The binder covered a surface of an HTH TetR-type domain-containing protein where a short helix displayed a histidine, two glycines, a tyrosine and a serine. A neighbouring helix, the turn between them and the positively charged amino-terminal region bordered this patch.

Target sequence: MRYSQDHKAQTHQRIIKEASVRFRRDGIGATGLQPLMKALGLTHGGFYSHFKSKDELVEKALQAAGEEVDVRCAELFAQEHPLEAFIDAYLSEWHQTSPDQGCPLPTMSSELGQRGQPSPSSDVILDSRLKQVETALGGPNAADQSIIVMSTLVGALMLSRSVESAELARRILDITRDFLKQQAD

Starting minibinder, 67 residues: DPARILLRIIIALDEAFEDILETYGYSEEEAEELTDLHDEFIGRFFDAFVEEYGIDPDEYEFTEENV

Computed backbone of the complex, before any changes:
């Protein structure tokens, strides 16, 4: 079937969006191109009419996940107490249980790092958060403190998702949130 | 229709590849590596075929319904 430029562009974005969800939910390696395309009513060959490789799709999906999170973070950092709002959202029950719609750093970026394939998109995503956290912290040590805050948030989220004990997971989130909010004071 | 032929060939190659993986019982790591190689071959085949037969991939939607 032949299709217009708008339809092809819409299909292209549908593939990126579905990939972004699946890569964050299931992992990059565990997400095959054929099942991904089939879920959209497309074929494995159809993938190559849009992308040169899975690696290209991974980069586009990481960028899309970062842009999605940027929108939510902009709203959080516009609030009256932006750092507290951001910490609460990052370590929320919703974020802990929704990796498929959350920050790509503890999921996609972590897997790429483990594979020895660091991405400039990870740099962009992290830098955006570091700048927002630094501005919200203020003071002469804010740049260094922002790195500690982000590293601690990502680490706590990853650990809370990985442990089997629901009580330990809750303690990780609660204790980390309370500690980081004390630092914001 | 060359686009339809391309689509049917790739489907057949995918089915043969899946059958081989099932037949020989590769480990998960081996199957992932072989799948990466298969995907690379399919991409190269797609590019060569559209060039040879003058298919503009920007004009076609390669759906299961077009088989």
């Amino acid at each position: 079937m032949r299709y217009s430029q708008d339809h092809k562009a819409q299909t292209h974005q549908r593939i990126i969006k579905e990939a972004s969800v699946r890569f964050r939910r299931d992992g990059i390696g565990a997400t095959g191109l054929q099942p991904l395309m089939k879920a959209l009513g497309l074929t494995h060959g159809g993938f190559y009419s849009h992308f040169k490789s899975k690696d290209e799709l991974v980069e586009k999906a990481l960028q899309a996940a970062g842009e999605e999170v940027d929108v939510r973070c902009a709203e959080l950092f516009a609030q009256e107490h932006p750092l507290e709002a951001f910490i609460d959202a990052y370590l929320s029950e919703w974020h802990q249980t929704s990796p498929d719609q959350g920050c790509p750093l503890p999921t996609m970026s972590s897997e790429l790092g483990q594979r020895g394939q660091p991405s400039p998109s990870s740099d962009v995503i992290l830098d955006s958060r570091l700048k927002q956290v630094e501005t919200a912290l203020g003071g002469p040590n804010a740049a260094d403190q922002s790195i500690i805050v982000m590293s601690t948030l990502v680490g706590a989220l990853m650990l809370s998702r990985s442990v089997e004990s629901a009580e330990l997971a809750r303690r990780i989130l609660d204790i980390t949130r309370d500690f980081l909010k004390q630092q914001a004071d | 229709d060359p686009a339809r032929i391309l689509l049917r060939i790739i489907i057949a190659l995918d089915e043969a590849f899946e059958d081989i993986l099932e037949t020989y019982g590769y480990s998960e790591e081996e199957a992932e590596e072989l799948t990466d190689l298969h995907d690379e071959f399919i991409g190269r085949f797609f590019d060569a075929f559209v060039e040879e037969y003058g298919i503009d991939p920007d004009e076609y939607e390669f759906t299961e319904e077009n088989v």

All structures were computed rather than measured, and each outcome reflects a prediction of how well the variant's interface formed.

At the start, the binder's first helix set Leu7, Ile10 and Asp14 against the target's Thr43, Gly45 and His44, respectively. Its second helix laid Asp39, Ile42 and Phe46 along the target stretch from His44 to Ser49. Its acidic tail ran past the target's amino terminus.

The first mutant changed aspartate 14 to serine, isoleucine 42 to leucine and phenylalanine 46 to glutamate, and the predicted verdict was a greatly impaired binder. No reliable pose emerged. Binder Phe46 had covered target Gly45, Tyr48 and Ser49, where a carboxylate would probably be costly to bury, although its effect was not isolated.

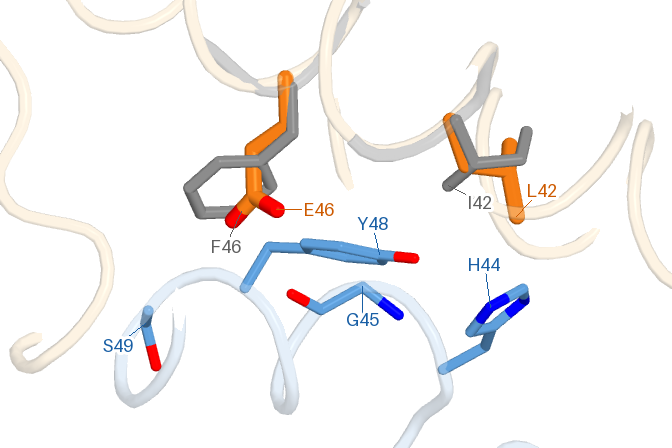
Phenylalanine 46 to glutamate and isoleucine 42 to leucine are overlaid on the earlier pose, with old side chains gray, new ones orange, and target His44, Gly45, Tyr48 and Ser49 blue. Dashes in these pictures mark polar contacts in a single prediction; the text counts only contacts that most of the models share.

For glutamate 28 to arginine, threonine 63 to serine and glutamate 64 to tyrosine, the call was better predicted binding. Both tail positions had only grazed the target. Now Ser63 rested on target Leu42, while Tyr64 lay against target Lys38, Leu42 and Thr43 and made a main-chain hydrogen bond with Gly41. Binder Arg28, in the second helix, made little contact, so a better seated tail was the likelier explanation. This mutant became the current lead.

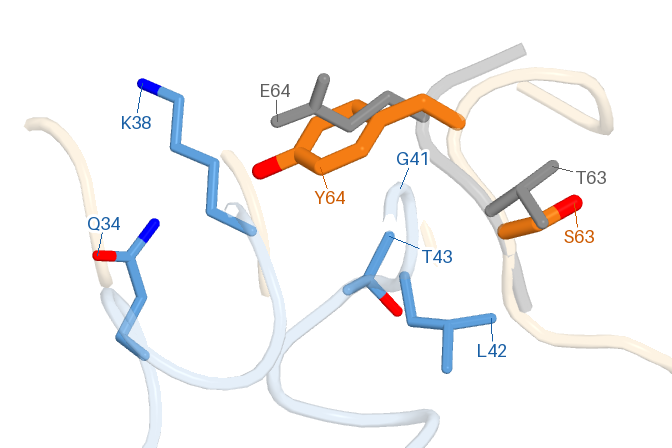
Glutamate 64 to tyrosine and threonine 63 to serine appear beside target Lys38, Gly41, Leu42 and Thr43.

The predicted outcome of isoleucine 10 to tyrosine, glutamate 32 to proline and tyrosine 64 to leucine, against the current lead, was a large loss. The binder could not be placed with confidence. Tyrosine may have crowded target His44 and Gly45, proline may have disturbed the binder's second helix, and leucine may have covered the target's turn less well than a ring.

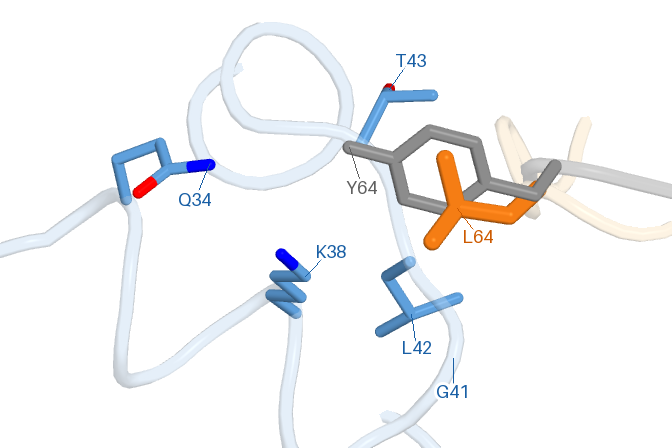
Tyrosine 64 to leucine is shown with target Lys38, Gly41, Leu42 and Thr43.

The mutant with aspartate 14 to glutamate and tyrosine 64 to tryptophan was predicted to be a much poorer binder. Its pose was uncertain. Both changes enlarged a contacting side chain while keeping its character, suggesting limited room at target Gln34 and His44, at the turn around Leu42, or at both.

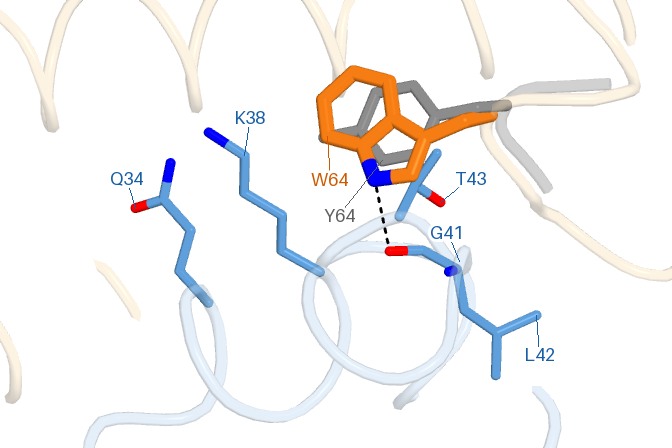
Tyrosine 64 to tryptophan is shown with target Gln34, Lys38, Leu42 and Thr43.

Glycine 43 to tyrosine, proline 57 to aspartate and aspartate 58 to tryptophan drew a call of far worse predicted binding. No dependable arrangement was found. In the current lead, the tail's Pro57 touched target Ser49 and its Asp58 paired with target Lys8, so losing a rigid residue and a salt bridge may have unsettled the tail.

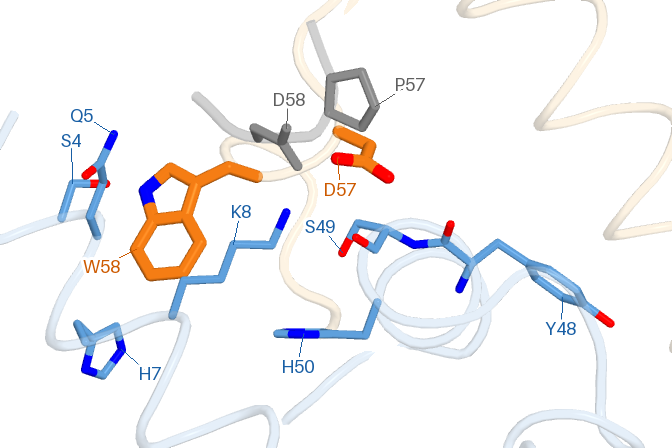
Proline 57 to aspartate and aspartate 58 to tryptophan are overlaid on the earlier pose near target Lys8, Tyr48 and Ser49.

For leucine 7 to asparagine and alanine 12 to serine, both in the first helix, the computed outcome was a large gain. Leucine had simply leaned on target Thr43, whereas asparagine kept that contact and added a hydrogen bond. An amide plausibly suited the polar threonine better, though binder Ser12, without a lasting target contact, could have helped indirectly. Both changes were carried forward.

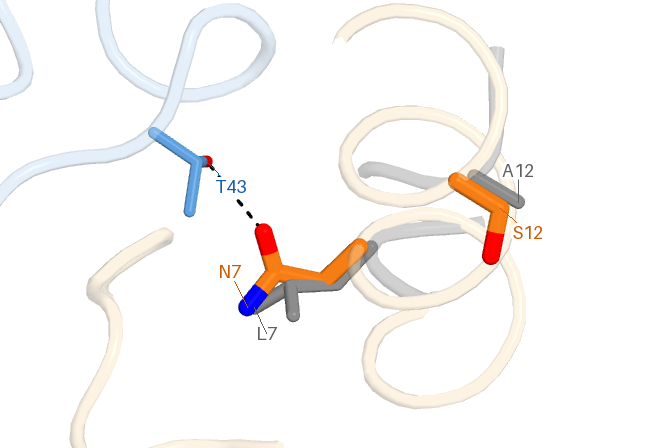
Leucine 7 to asparagine and alanine 12 to serine appear with target Thr43.

Changing isoleucine 10 to phenylalanine, glutamate 40 to tyrosine and phenylalanine 62 to glutamine gave a severely impaired binder in the prediction. The tail's Phe62 had covered target Gly45, Gly46 and Ser49 while its backbone bonded to Thr43; glutamine kept only the Gly46 contact. Binder position 10 also lost target His44, while position 40 remained marginal. Glycines leave a flat backbone surface exposed, which a ring probably covered better than a flexible amide.

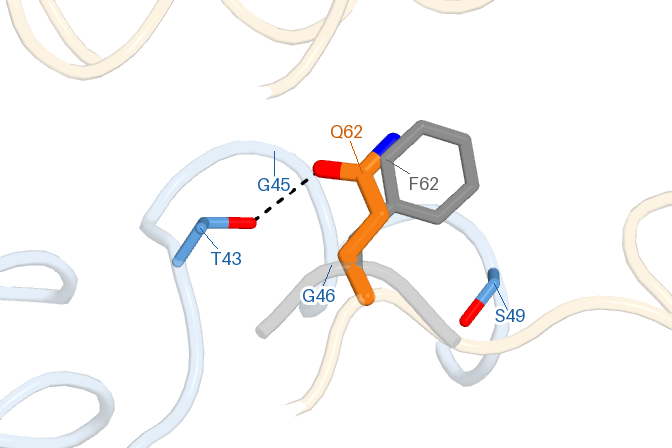
Phenylalanine 62 to glutamine is shown against target Thr43, Gly45, Gly46 and Ser49.

On phenylalanine 62 to glutamine, tyrosine 64 to phenylalanine and asparagine 66 to phenylalanine, the computed call was worse. Binder Gln62 retained just a main-chain bond to target Thr43, binder Phe64 touched only that threonine, and position 66 let go of target Met1. The tail appeared to have loosened along its length.

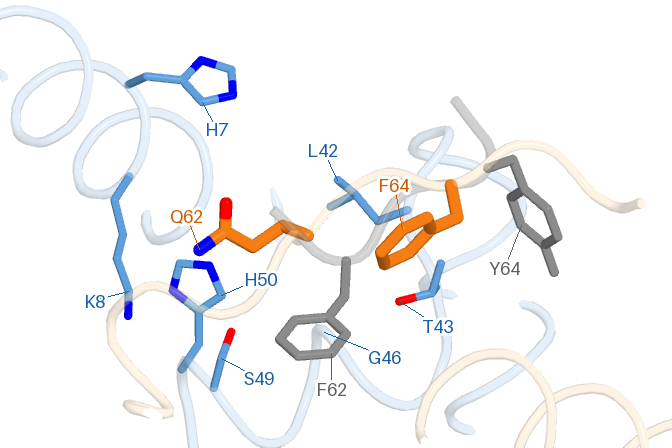
Phenylalanine 62 to glutamine and tyrosine 64 to phenylalanine appear near target Leu42, Thr43, Gly46 and Ser49.

The expected outcome of aspartate 14 to serine, phenylalanine 46 to tyrosine and tyrosine 60 to phenylalanine was a wash. Serine preserved the hydrogen bond to target His44, the new tyrosine still covered target Gly45, Tyr48 and Ser49, and binder position 60 stayed peripheral. The main interactions apparently survived, but the changes were not kept.

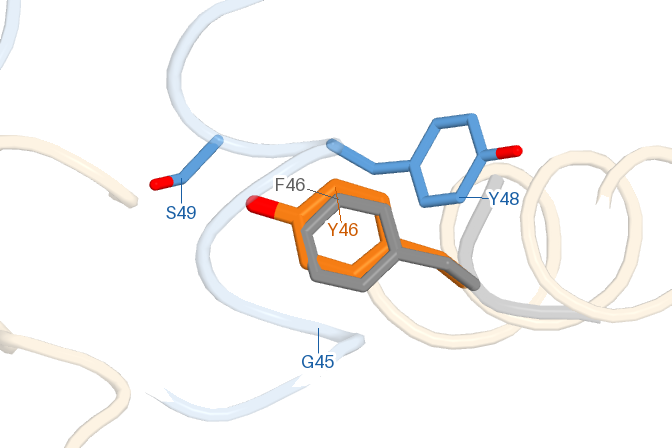
Phenylalanine 46 to tyrosine is shown over target Gly45, Tyr48 and Ser49.

The mutant carrying proline 2 to alanine and tyrosine 24 to phenylalanine was modelled as an equivalent binder. Neither position, one opening the first helix and one in the following loop, engaged the target steadily before or after. The current lead stood.

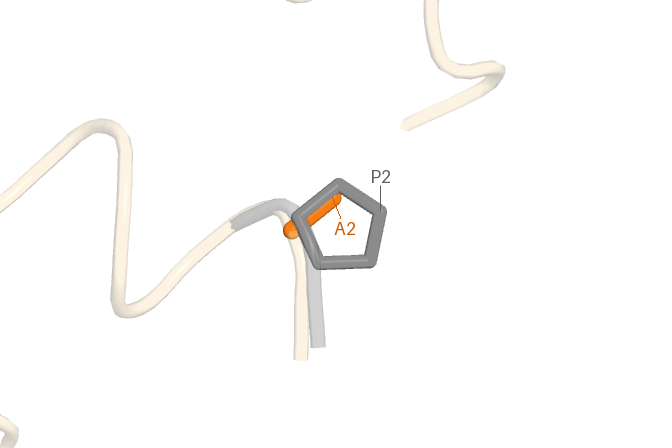
Proline 2 to alanine is shown with no target residue near enough to draw.

For glycine 43 to asparagine, glutamate 59 to lysine and glutamate 61 to tyrosine, the call was weaker predicted binding. The asparagine gained contacts with target Tyr48 and the Lys52 backbone. However, the lysine brought positive charge near target Arg2, and the tyrosine gave up a hydrogen bond to target His7 despite broader packing. A less acidic tail probably matched this basic region poorly.

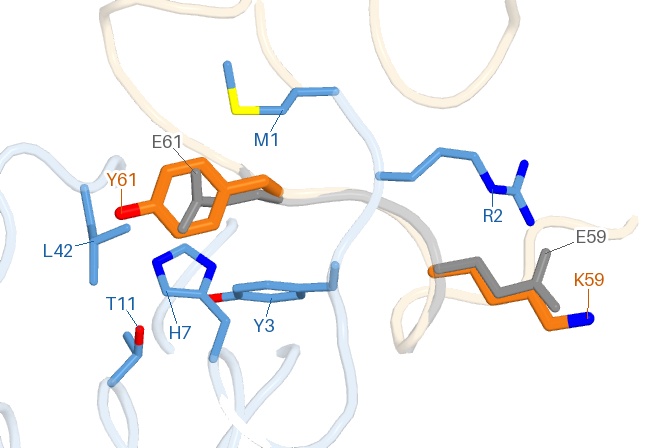
Glutamate 61 to tyrosine and glutamate 59 to lysine appear beside target Met1, Arg2, Tyr3 and His7.

Compared with the current lead, aspartate 36 to glutamate with tyrosine 53 to phenylalanine brought neither gain nor loss in the prediction. The aspartate had skimmed target Lys54, and the longer glutamate reached a salt bridge with target Arg115; binder position 53 stayed out of contact. Exposed ion pairs often barely repay the cost of shedding water, which may have applied here. Neither change was retained.

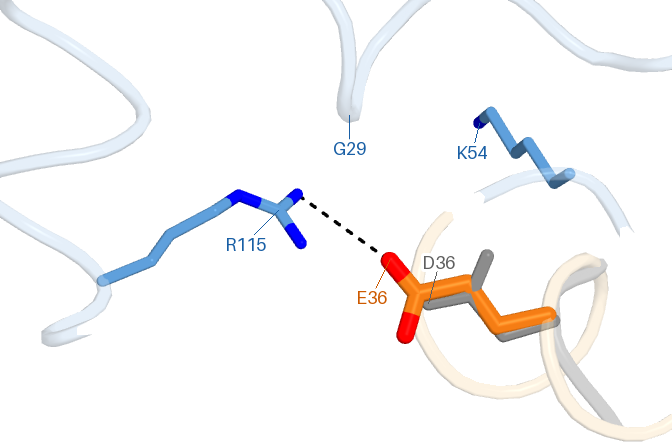
Aspartate 36 to glutamate is shown with target Gly29, Lys54 and Arg115.

For aspartate 14 to alanine, glutamate 32 to phenylalanine and phenylalanine 46 to tyrosine, the predicted verdict was an impaired binder. Alanine lost the hydrogen bond to target His44, and the tyrosine no longer reached target Ser49, while phenylalanine met target Gly29 and Ala30 as glutamate had. Because binder Tyr46 had been tolerated alongside Ser14, suspicion fell on the missing polar group at 14 or the lost acid at 32.

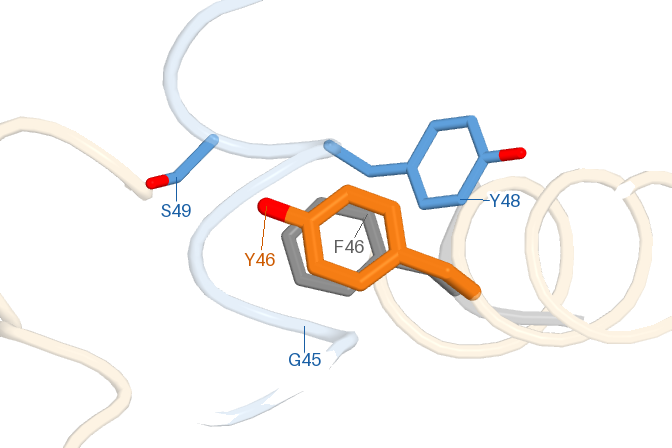
Phenylalanine 46 to tyrosine appears beside target Gly45, Tyr48 and Ser49.

Glutamate 32 to lysine, phenylalanine 46 to leucine and phenylalanine 62 to tyrosine received a computed call of far worse. The lysine approached the like charge of target Arg115, and binder positions 46, 57 and 62 all lost touch with target Ser49. Repulsion and poorer coverage of the short helix could both have contributed.

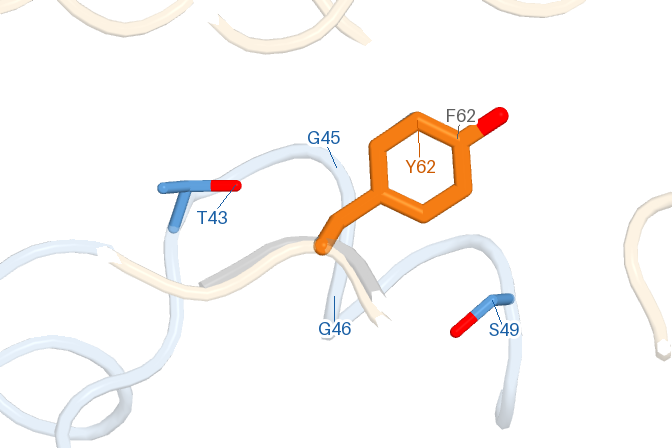
Phenylalanine 62 to tyrosine is shown against target Thr43, Gly45, Gly46 and Ser49.

The modelled outcome of glutamate 40 to aspartate, isoleucine 42 to tyrosine and aspartate 58 to asparagine was a large loss. The salt bridge to target Lys8 gave way to a hydrogen bond. The tyrosine still met target His44 and Tyr48, but binder Asp39 stopped packing against that histidine, perhaps through crowding. Binder position 40 had little contact to lose. These modest shifts did not fully explain so large a drop.

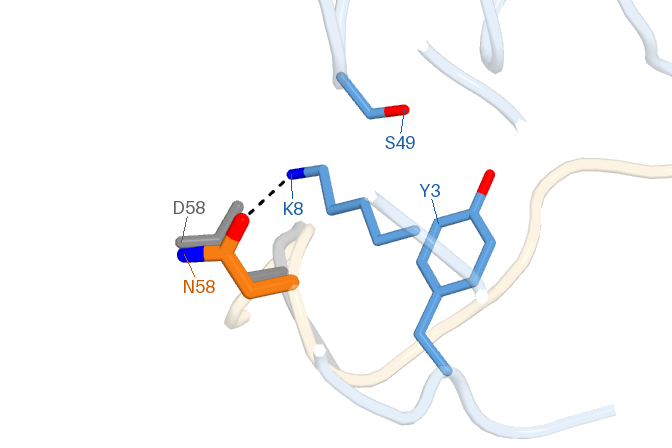
Aspartate 58 to asparagine appears with target Tyr3, Lys8 and Ser49.

The mutant with glutamate 18 to asparagine, leucine 37 to glutamate and aspartate 56 to asparagine was predicted to be an improved binder. Position 18 of the first helix, unengaged in the current lead, now hydrogen-bonded to target Gln34. The other two made no lasting contact, but binder Asp36 gained a salt bridge to target Lys54, and binder Asp39 a bond to the backbone of target Leu33. The helices may have settled more favorably, and all three changes were kept.

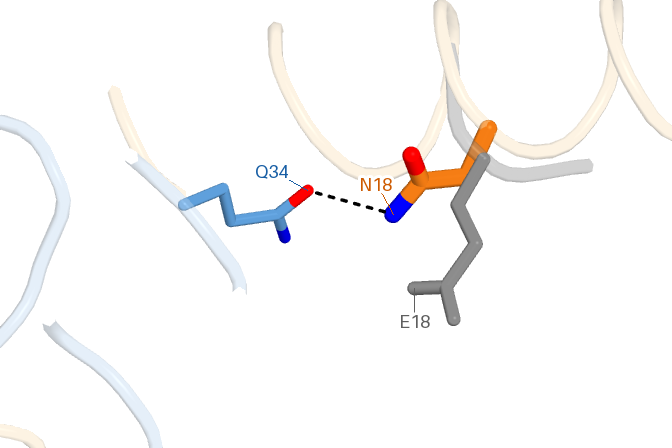
Glutamate 18 to asparagine is shown beside target Gln34.

For isoleucine 10 to threonine, histidine 38 to threonine and tyrosine 60 to phenylalanine, the call was far worse predicted binding. No trustworthy pose resulted. Binder Ile10 had rested on target His44 and Gly45, while the other two residues were peripheral. Lost nonpolar contact was a plausible cause, as was weakening of the helices by threonine.

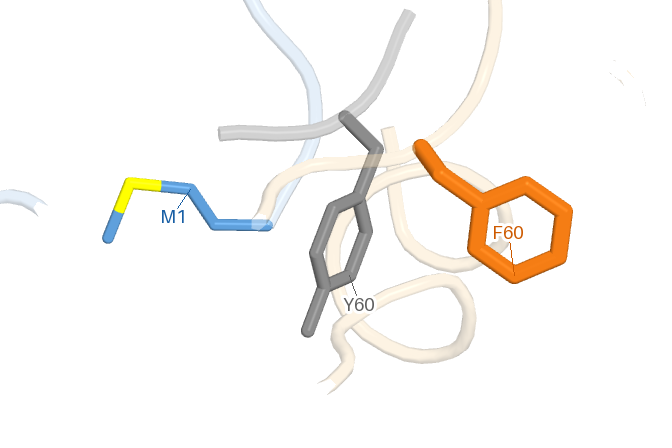
Tyrosine 60 to phenylalanine is overlaid on the earlier pose near target Met1.

The best design overall thus carried Asn7, Ser12, Asn18, Arg28, Glu37, Asn56, Ser63 and Tyr64. It was predicted to bind far better than the start, with a confidently modelled interface.

Final sequence: DPARILNRIIISLDEAFNDILETYGYSREEAEELTDEHDEFIGRFFDAFVEEYGINPDEYEFSYENV

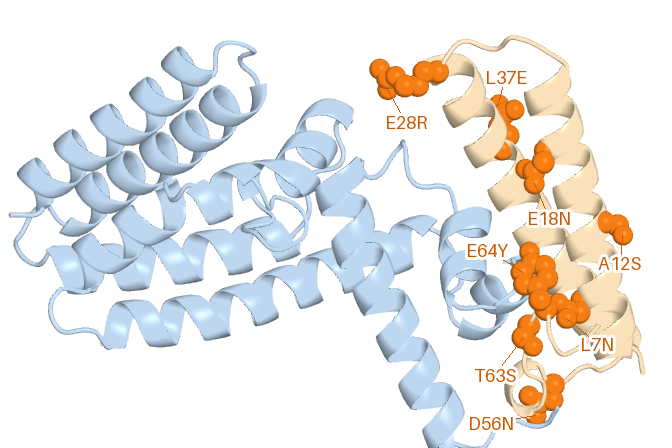
The whole final complex is shown with the target pale blue, the binder pale orange and the side chains that differ from the start as orange spheres.

The predictions favored a binder that covered the target's His44 to Ser49 stretch with closely fitting nonpolar side chains: isoleucines at 10 and 42, phenylalanine at 62 and an aromatic ring at 46. Around these they favored short polar groups, with Asn7 for target Thr43, Asn18 for target Gln34, and both Asp39 and an aspartate or serine at 14 for target His44. The tail fared best with Ser63 and Tyr64 on the target's turn, and with acids at 58 and 61 facing target Lys8 and His7.

The choices to avoid, by the same predictions, were positive charge near target Arg2 or Arg115, polar nonaromatic residues over the target's glycines, and extra bulk at binder positions 10, 14, 42 and 64. Since every mutant combined several changes, each of these preferences remained an inference.